# Editing an antibody Fv against a RelE/StbE family toxin

The target is a bacterial type II toxin-antitoxin system mRNA interferase toxin of the RelE/StbE family.

Target sequence (residues cited without a prefix): MYKVVYLEQVEADLKKLDKPVIRKILDRVEKYLAQDPKGIGKPLKGEFQGYWRYRWGDYRVIYKISEKEILIAVLRIAHRKSVYEQ

Starting Fv (heavy chain H: and light chain L:, each numbered sequentially): VH: EVQLQQFGAELVKPGASVKISCKASGYILNFLRFDWVKQSHGKSLEWIGDIYSLVSLPVYNQKFKGKATLTVDKSSSTAYMELRSLTSEDTAIYYCARFTSFTLTHWGQGTSVTVSS VL: DIVMTQSPSSLSVSAGEKVTMSCKSSQSLLDKKDNEDLLAWYQQKPGQPPKLLISGASTRASGVPDRFTGSGSGTDFTLTISSVQAEDLAVYYCQNKTLDRLTFGAGTKLELK

Predicted complex (target, then binder):
């Protein structure tokens, strides 16, 4: 439903992950996050206000939602310990 | 409104290689997954493999490892499949498709590869 | 590897009749975490590429007529056409998805008498 765009940092983020993890996360983003980004994600607070987080195991997907363009901009895909380092 | 453009036919000799293309247009973002499917005359569909454009991460059906090589040009949204060491068993229609929501939602018209003896 | 078995291999029916075709997998296709069967149905008319009909075993793709119904779960799946039309002449394929593989059934060919 929502279109998905990945920002430049995401390519570098994915290269740090194991190949099976990359495939699983990407397939889930394209299926579930794109279908219901507000239902399966959680809005962030504080310094990350305006951003959203989708959790899968030890991994996090950080994104923004554009309702006008019906679009999700994915900013980070990383292990929970490193996802906020940007 | 995604469209996948493939060229219609290739006639090649046994032992040669062929490289076929699949250009995505319409809804174009910096990330696409391309899947490739073989269909021999009178036979079922066979999944060859896929490639994610963002990280150039090809995955192959074991049957096609060594036969097919998948690459992608991210800047032109074009996927490529090279078939090597062609035999009559490689004569088939080869589809590219876009994978979304766990399914192949958009299909190219196919490229017919004929390997003549 | 998951084996997909479709039956029958062909059907010949009159327009307006109800048809049912089967797809069985050698392993469960149910994704327990998300409670979704990873099974799709495709229609391939003569001279055309395949077209997605059904995803998640039972969800019709956009523009697919209501006469097409997918059902089943786990290992046993059914595609039903409640009243066959002339334009439904095609081969119907089921397909599963795993993390690193897609697998198609051999197809069921639908012919009109």
């Amino acid at each position: 439903m929502y279109k998905v765009v990945y920002l430049e940092q995401v390519e570098a983020d994915l290269k740090k992950l194991d190949k099976p993890v990359i495939r699983k996360i990407l397939d889930r983003v394209e299926k579930y996050l794109a279908q219901d980004p507000k239902g399966i994600g959680k809005p962030l607070k504080g310094e990350f206000q305006g951003y959203w987080r989708y959790r899968w195991g030890d991994y996090r997907v950080i994104y923004k939602i554009s309702e006008k363009e019906i679009l999700i901009a994915v900013l980070r895909i990383a292990h929970r310990k490193s996802v906020y380092e940007q | 409104e995604v469209q996948l453009q493939q060229f219609g036919a290739e006639l090649v000799k046994p032992g040669a290689s062929v490289k076929i293309s699949c250009k995505a247009s319409g809804y174009i973002l910096n990330f696409l997954r391309f899947d490739w499917v073989k269909q021999s005359h009178g036979k079922s569909l066979e999944w060859i493999g896929d490639i994610y454009s963002l990280v150039s991460l090809p995955v192959y059906n074991q049957k096609f490892k060594g036969k097919a090589t998948l690459t992608v040009d991210k800047s032109s949204s074009t996927a490529y499949m090279e078939l090597r060491s062609l035999t009559s068993e490689d004569t088939a229609i080869y589809y590219c498709a876009r994978f979304t929501s766990f399914t192949l939602t958009h299909w190219g018209q196919g490229t017919s590869v004929t390997v003549s003896s | 590897d998951i084996v997909m078995t479709q039956s029958p291999s062909s059907l010949s029916v009159s327009a307006g009749e109800k048809v049912t075709m089967s797809c069985k997998s050698s392993q469960s296709l149910l994704d327990k975490k998300d409670n979704e069967d990873l099974l799709a149905w495709y229609q391939q008319k003569p001279g055309q590429p395949p077209k997605l009909l059904i995803s998640g075993a039972s969800t019709r793709a956009s523009g697919v007529p209501d006469r097409f119904t997918g059902s089943g779960s786990g290992t046993d799946f059914t595609l039903t056409i409640s009243s066959v039309q002339a334009e439904d002449l095609a081969v119907y394929y089921c397909q599963n998805k795993t993390l690193d593989r897609l697998t198609f059934g051999a197809g069921t060919k639908l012919e009109l008498k």

All structures and binding outcomes here are computer predictions, not laboratory measurements.

Design 1. What does H:p.Tyr27Asp/H:p.Arg33Tyr in CDR-H1 do to the starting Fv, our initial baseline? Result: The design ranks far lower, and the baseline stays. Originally, H:Tyr27 rests against Lys3, while H:Arg33 forms a salt bridge with Asp27 despite lying near the positive Arg23. The variant has no reliable predicted complex. Losing either contact could matter, but the two edits cannot be judged separately.

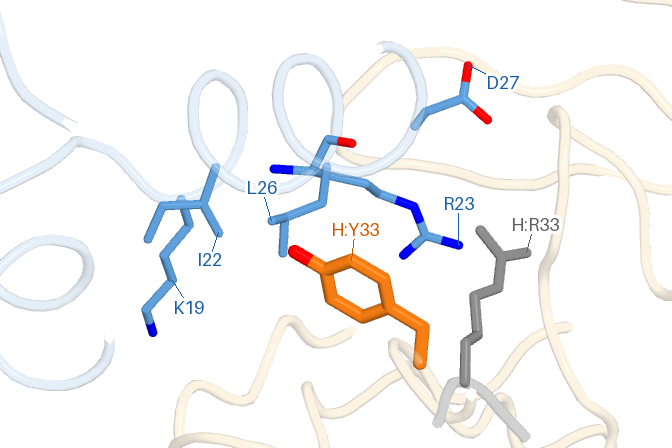
H:p.Arg33Tyr is shown near Arg23, Leu26 and Asp27, with the old side chain gray, the new one orange and target residues blue. These views use one predicted model apiece and draw its polar contacts as dashes; the discussion ignores those that don't recur across predictions.

Design 2. How does H:p.Thr100Leu in CDR-H3 fare? Result: It ranks higher and becomes the baseline. H:Thr100 has no persistent target contact, whereas leucine lies against Glu30. The longer nonpolar side chain probably fills a gap, since even a charged residue such as glutamate offers carbon atoms to pack against.

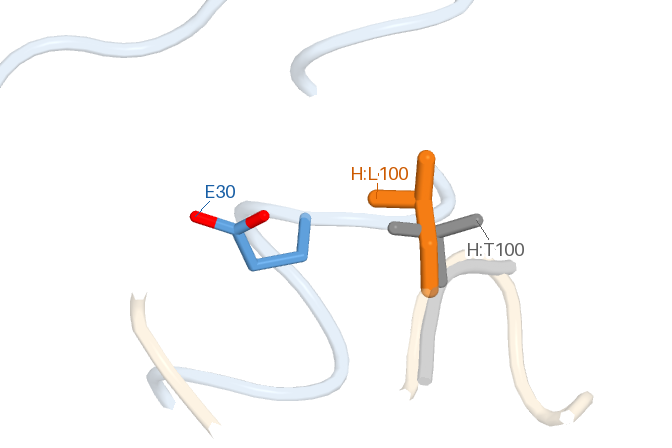
H:p.Thr100Leu is shown beside target Glu30.

Design 3. What follows from L:p.Asp31Tyr in CDR-L1? Result: The edit is expected to reduce affinity sharply and is dropped. L:Asp31 has no stable target partner, and the variant cannot be placed reliably, so contacts do not explain the outcome. A bulky ring might disturb the loop, or the negative charge might be useful near Lys24 and Arg28.

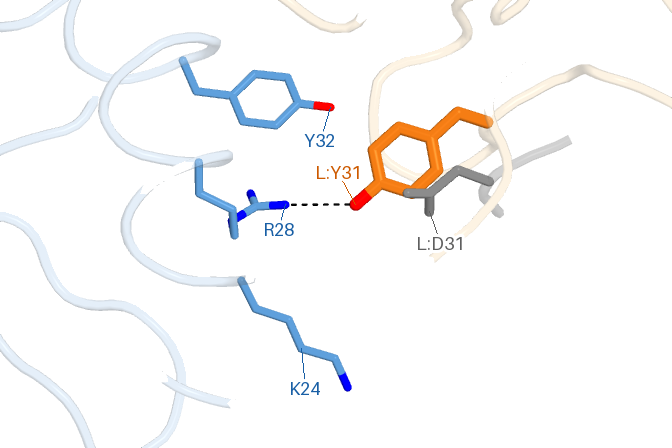
L:p.Asp31Tyr is shown with target Lys24, Arg28 and Tyr32.

Design 4. Where does H:p.Tyr52His in CDR-H2 rank? Result: Higher, so it joins the baseline. Tyrosine touches Arg23 and Leu26 and hydrogen-bonds to Asp27. Histidine keeps the Leu26 contact but bonds to Glu30 instead. CDR-H1 also readjusts: H:Leu29 meets Lys3 and H:Phe31 meets Val4 and Tyr6, while H:Asn30 stops packing against Tyr6 and H:Leu32 leaves Tyr6 and Glu30. The smaller polar ring may fit better against the target helix.

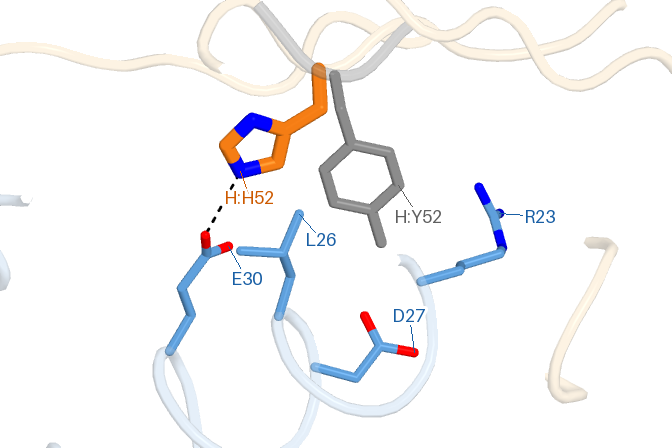
H:p.Tyr52His is shown with target Arg23, Leu26, Asp27 and Glu30.

Design 5. What happens with H:p.Leu100Ile/L:p.Asp34Pro, in CDR-H3 and CDR-L1? Result: The pair ranks lower and is not kept. H:Leu100 only grazes Glu30 in this baseline, and isoleucine makes no lasting contact. L:Pro34 still touches Tyr32 but lacks aspartate's salt bridge to Arg28. L:Asp31 now engages both Arg28 and Tyr32, while L:Glu36 loses its hydrogen bond to Tyr32. This rearrangement may compensate only partly, though either edit could cause the decline.

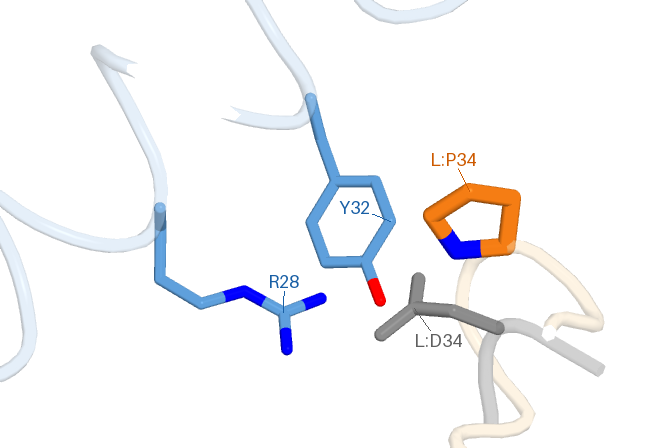
L:p.Asp34Pro is shown with target Arg28 and Tyr32.

Design 6. How does H:p.Asn30Thr/L:p.Lys33Glu, in CDR-H1 and CDR-L1, compare? Result: It is expected to enhance affinity, and both edits enter the baseline. H:Thr30 packs against Val5, replacing asparagine's hydrogen bond to the Tyr6 backbone. Where L:Lys33 merely brushes Trp56, glutamate hydrogen-bonds to it and forms salt bridges with Lys24 and Arg28. Elsewhere, H:Val55 gains Ile22, H:Leu29 leaves Lys3, and H:Phe31 leaves Val4 and Glu30. Reversing the charge beside a basic patch is a plausible reason for the gain, but neither edit is tested alone.

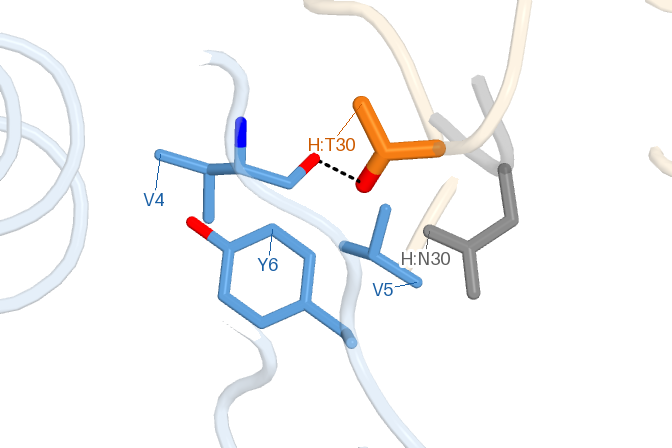
H:p.Asn30Thr is shown with target Val4, Val5 and Tyr6.

Design 7. What is the effect of H:p.Phe99Arg in CDR-H3? Result: The design ranks far lower, so phenylalanine stays. H:Phe99 lightly touches Asp27, whereas arginine brings a positive charge close to Arg23. H:Phe102 also loses its packing against Asp27, Lys31 and Tyr32. Repulsion and the lost aromatic contacts probably outweigh the gains, which include a salt bridge from H:Arg33 to Asp27.

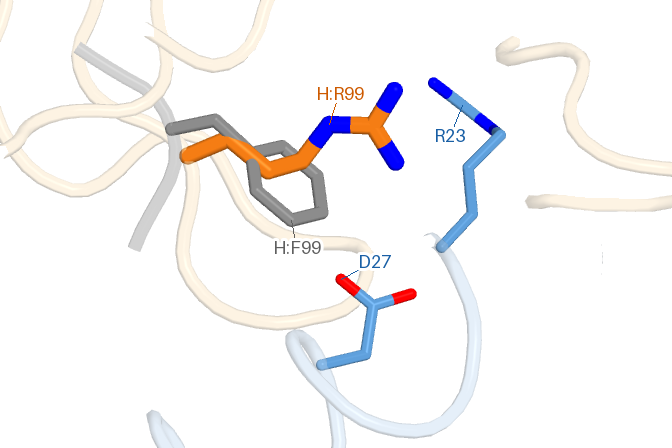
H:p.Phe99Arg is shown with target Arg23 and Asp27.

Design 8. What does H:p.Ser101Asp in CDR-H3 do? Result: The ranking is essentially unchanged, and the baseline keeps serine. H:Ser101 rests against Lys31, while aspartate forms a salt bridge with it and touches Met1. The cost of drawing charged groups out of water may cancel the added attraction.

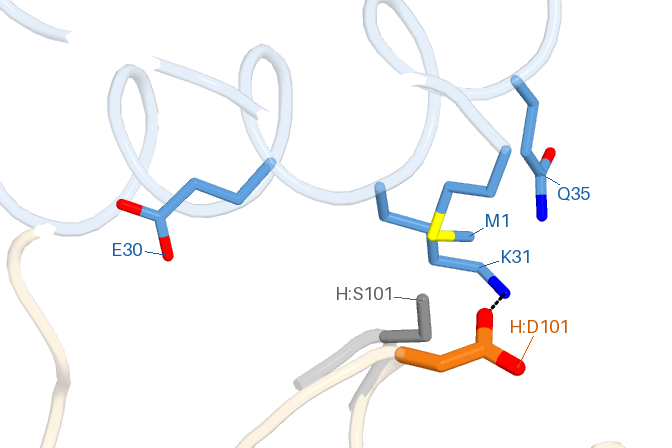
H:p.Ser101Asp is shown with target Met1, Glu30, Lys31 and Gln35.

Design 9. How does H:p.Asp50Ala/H:p.Ser101Arg, in CDR-H2 and CDR-H3, fare? Result: It ranks far lower and is set aside. No dependable complex is predicted. Alanine cannot make the salt bridge that H:Asp50 forms with Arg23, and arginine puts a positive charge where serine meets Lys31. Both could be harmful, but this design does not separate them.

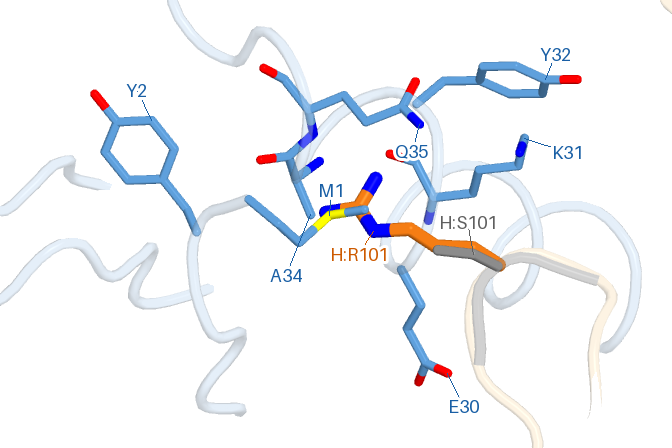
H:p.Ser101Arg is laid onto the earlier design's pose, near target Met1, Glu30, Lys31 and Tyr32.

Design 10. What comes of H:p.Asp50Leu/L:p.Asp34Pro, in CDR-H2 and CDR-L1? Result: The pair is expected to reduce affinity greatly, leaving the baseline as it is. The edits remove the acids that pair with Arg23 and Arg28, respectively. The variant's position on the target is too uncertain to describe new contacts. Poorer charge matching is a likely cause, although proline could also reshape its loop.

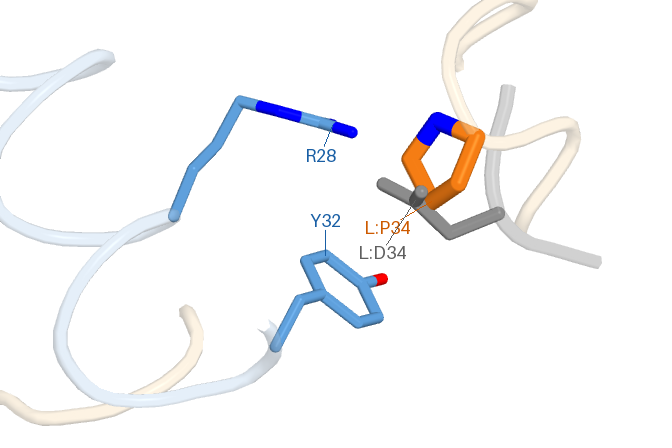
L:p.Asp34Pro is shown beside target Arg28 and Tyr32.

Design 11. Where does L:p.Asp100Phe in CDR-L3 rank? Result: Lower than the baseline, which keeps aspartate. L:Asp100 only skims Arg23. Phenylalanine packs against Lys19, Pro20 and Arg23, while H:Val55 loses Ile22. The added packing may not repay the removal of a negative charge from this basic neighbourhood.

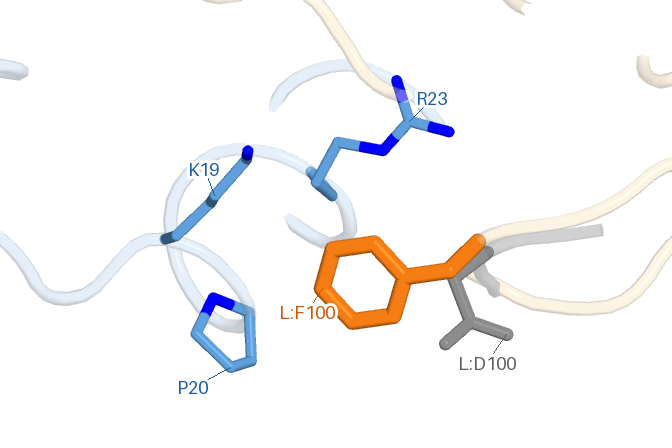
L:p.Asp100Phe is shown with target Lys19, Pro20 and Arg23.

Design 12. What follows from L:p.Glu36Asp in CDR-L1? Result: It ranks about level with the baseline and is not adopted. The shorter acid keeps the hydrogen bond to Tyr32 but loses the salt bridge to Lys31, and L:Glu33 loses its bridge to Lys24. These particular charge pairs appear to be dispensable.

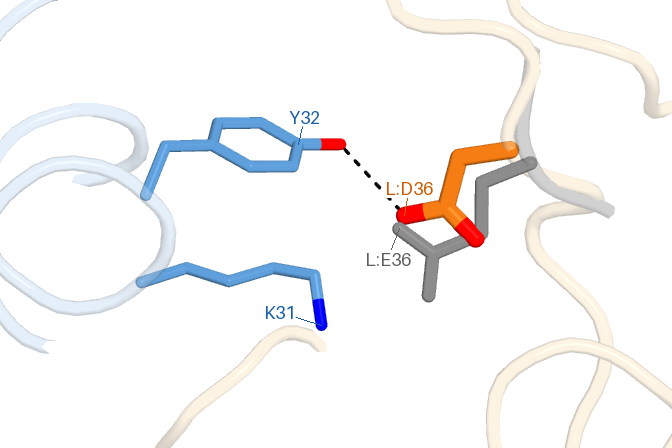
L:p.Glu36Asp is shown with target Lys31 and Tyr32.

Design 13. How does L:p.Lys97Ala in CDR-L3 compare? Result: A large reduction in affinity is expected, so lysine remains. L:Lys97 forms a salt bridge with Asp27, whereas alanine has no lasting contact. H:Leu54 also leaves Glu11, L:Leu99 leaves Pro20 and L:Glu33 loses its bridge to Lys24, although H:Leu100 settles against Glu30. These scattered changes suggest that the lysine helps position the whole Fv.

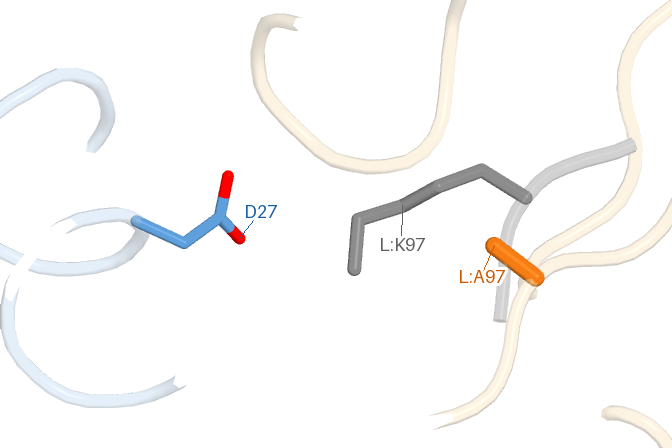
L:p.Lys97Ala is shown with target Asp27.

Design 14. What does H:p.Ser101Arg in CDR-H3 do alone? Result: It ranks far lower and is discarded. Arginine keeps serine's contact with Lys31 and adds Met1, so lost contacts do not explain the fall. Because aspartate is tolerated here, bulk or positive charge beside Lys31 is the likely problem. This edit could account for design 9, leaving the importance of H:Asp50 unresolved.

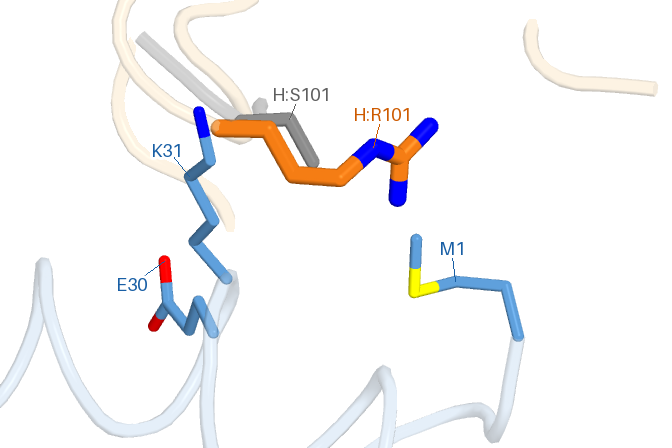
H:p.Ser101Arg is shown with target Met1, Glu30 and Lys31.

Design 15. What is the effect of H:p.Thr30Ile in CDR-H1? Result: The design ranks far lower, and the baseline holds. Threonine packs against Val5, but isoleucine maintains no target contact. Both branch at the beta carbon, so the extra bulk or missing hydroxyl may be what suits this target strand poorly.

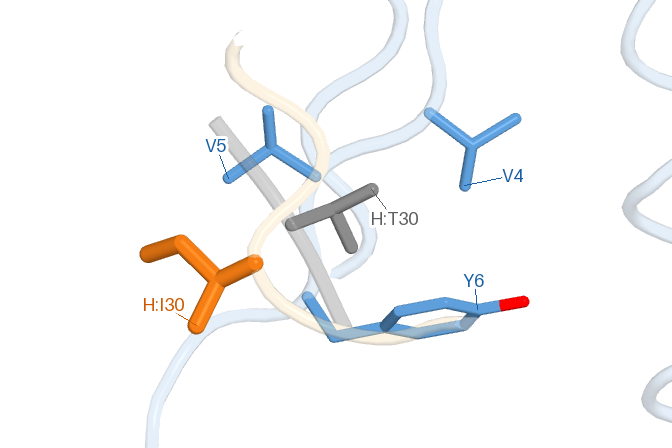
H:p.Thr30Ile is shown with target Val4, Val5 and Tyr6.

The best overall is design 6, carrying H:p.Asn30Thr/H:p.Tyr52His/H:p.Thr100Leu/L:p.Lys33Glu. It ranks far higher than the starting Fv, and its interface is predicted with confidence.

Final sequence: VH: EVQLQQFGAELVKPGASVKISCKASGYILTFLRFDWVKQSHGKSLEWIGDIHSLVSLPVYNQKFKGKATLTVDKSSSTAYMELRSLTSEDTAIYYCARFLSFTLTHWGQGTSVTVSS VL: DIVMTQSPSSLSVSAGEKVTMSCKSSQSLLDKEDNEDLLAWYQQKPGQPPKLLISGASTRASGVPDRFTGSGSGTDFTLTISSVQAEDLAVYYCQNKTLDRLTFGAGTKLELK

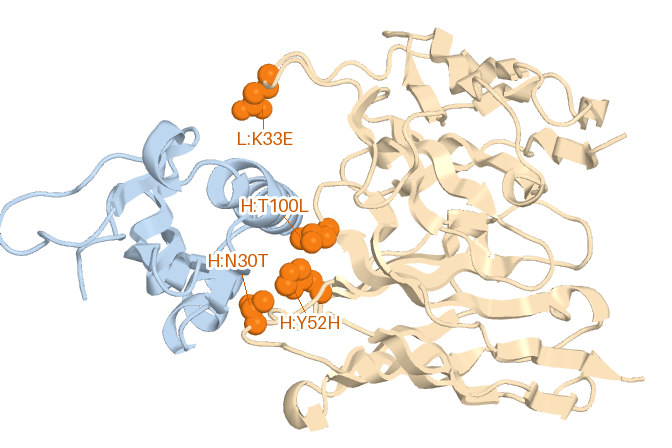
The final complex is shown with the target pale blue, the binder pale orange and the side chains that differ from the start as orange spheres.

The predictions favor a binder that matches the charges along the target helix from Lys19 to Tyr32. Acids face its basic residues: H:Asp50 meets Arg23, L:Glu33 meets Lys24 and Arg28, and L:Asp34 also meets Arg28. Either acid serves at L:36. The positive L:Lys97 opposite Asp27 has the clearest individual support, and framework H:Lys74 pairs with Glu11 on a neighbouring helix.

Around these charges, the favored interface packs H:Phe31, H:Leu54 and H:Val55 against the patch formed by Tyr6, Leu14 and Ile22, with H:Phe102 and L:Leu99 along the main helix. The predictions prefer histidine to tyrosine at H:52 and leucine to threonine at H:100, with small polar side chains at H:30 and H:101. They disfavor arginine at H:99 or H:101, isoleucine at H:30, and aromatic replacements for L:Asp31 or L:Asp100, even though those acids make little direct contact.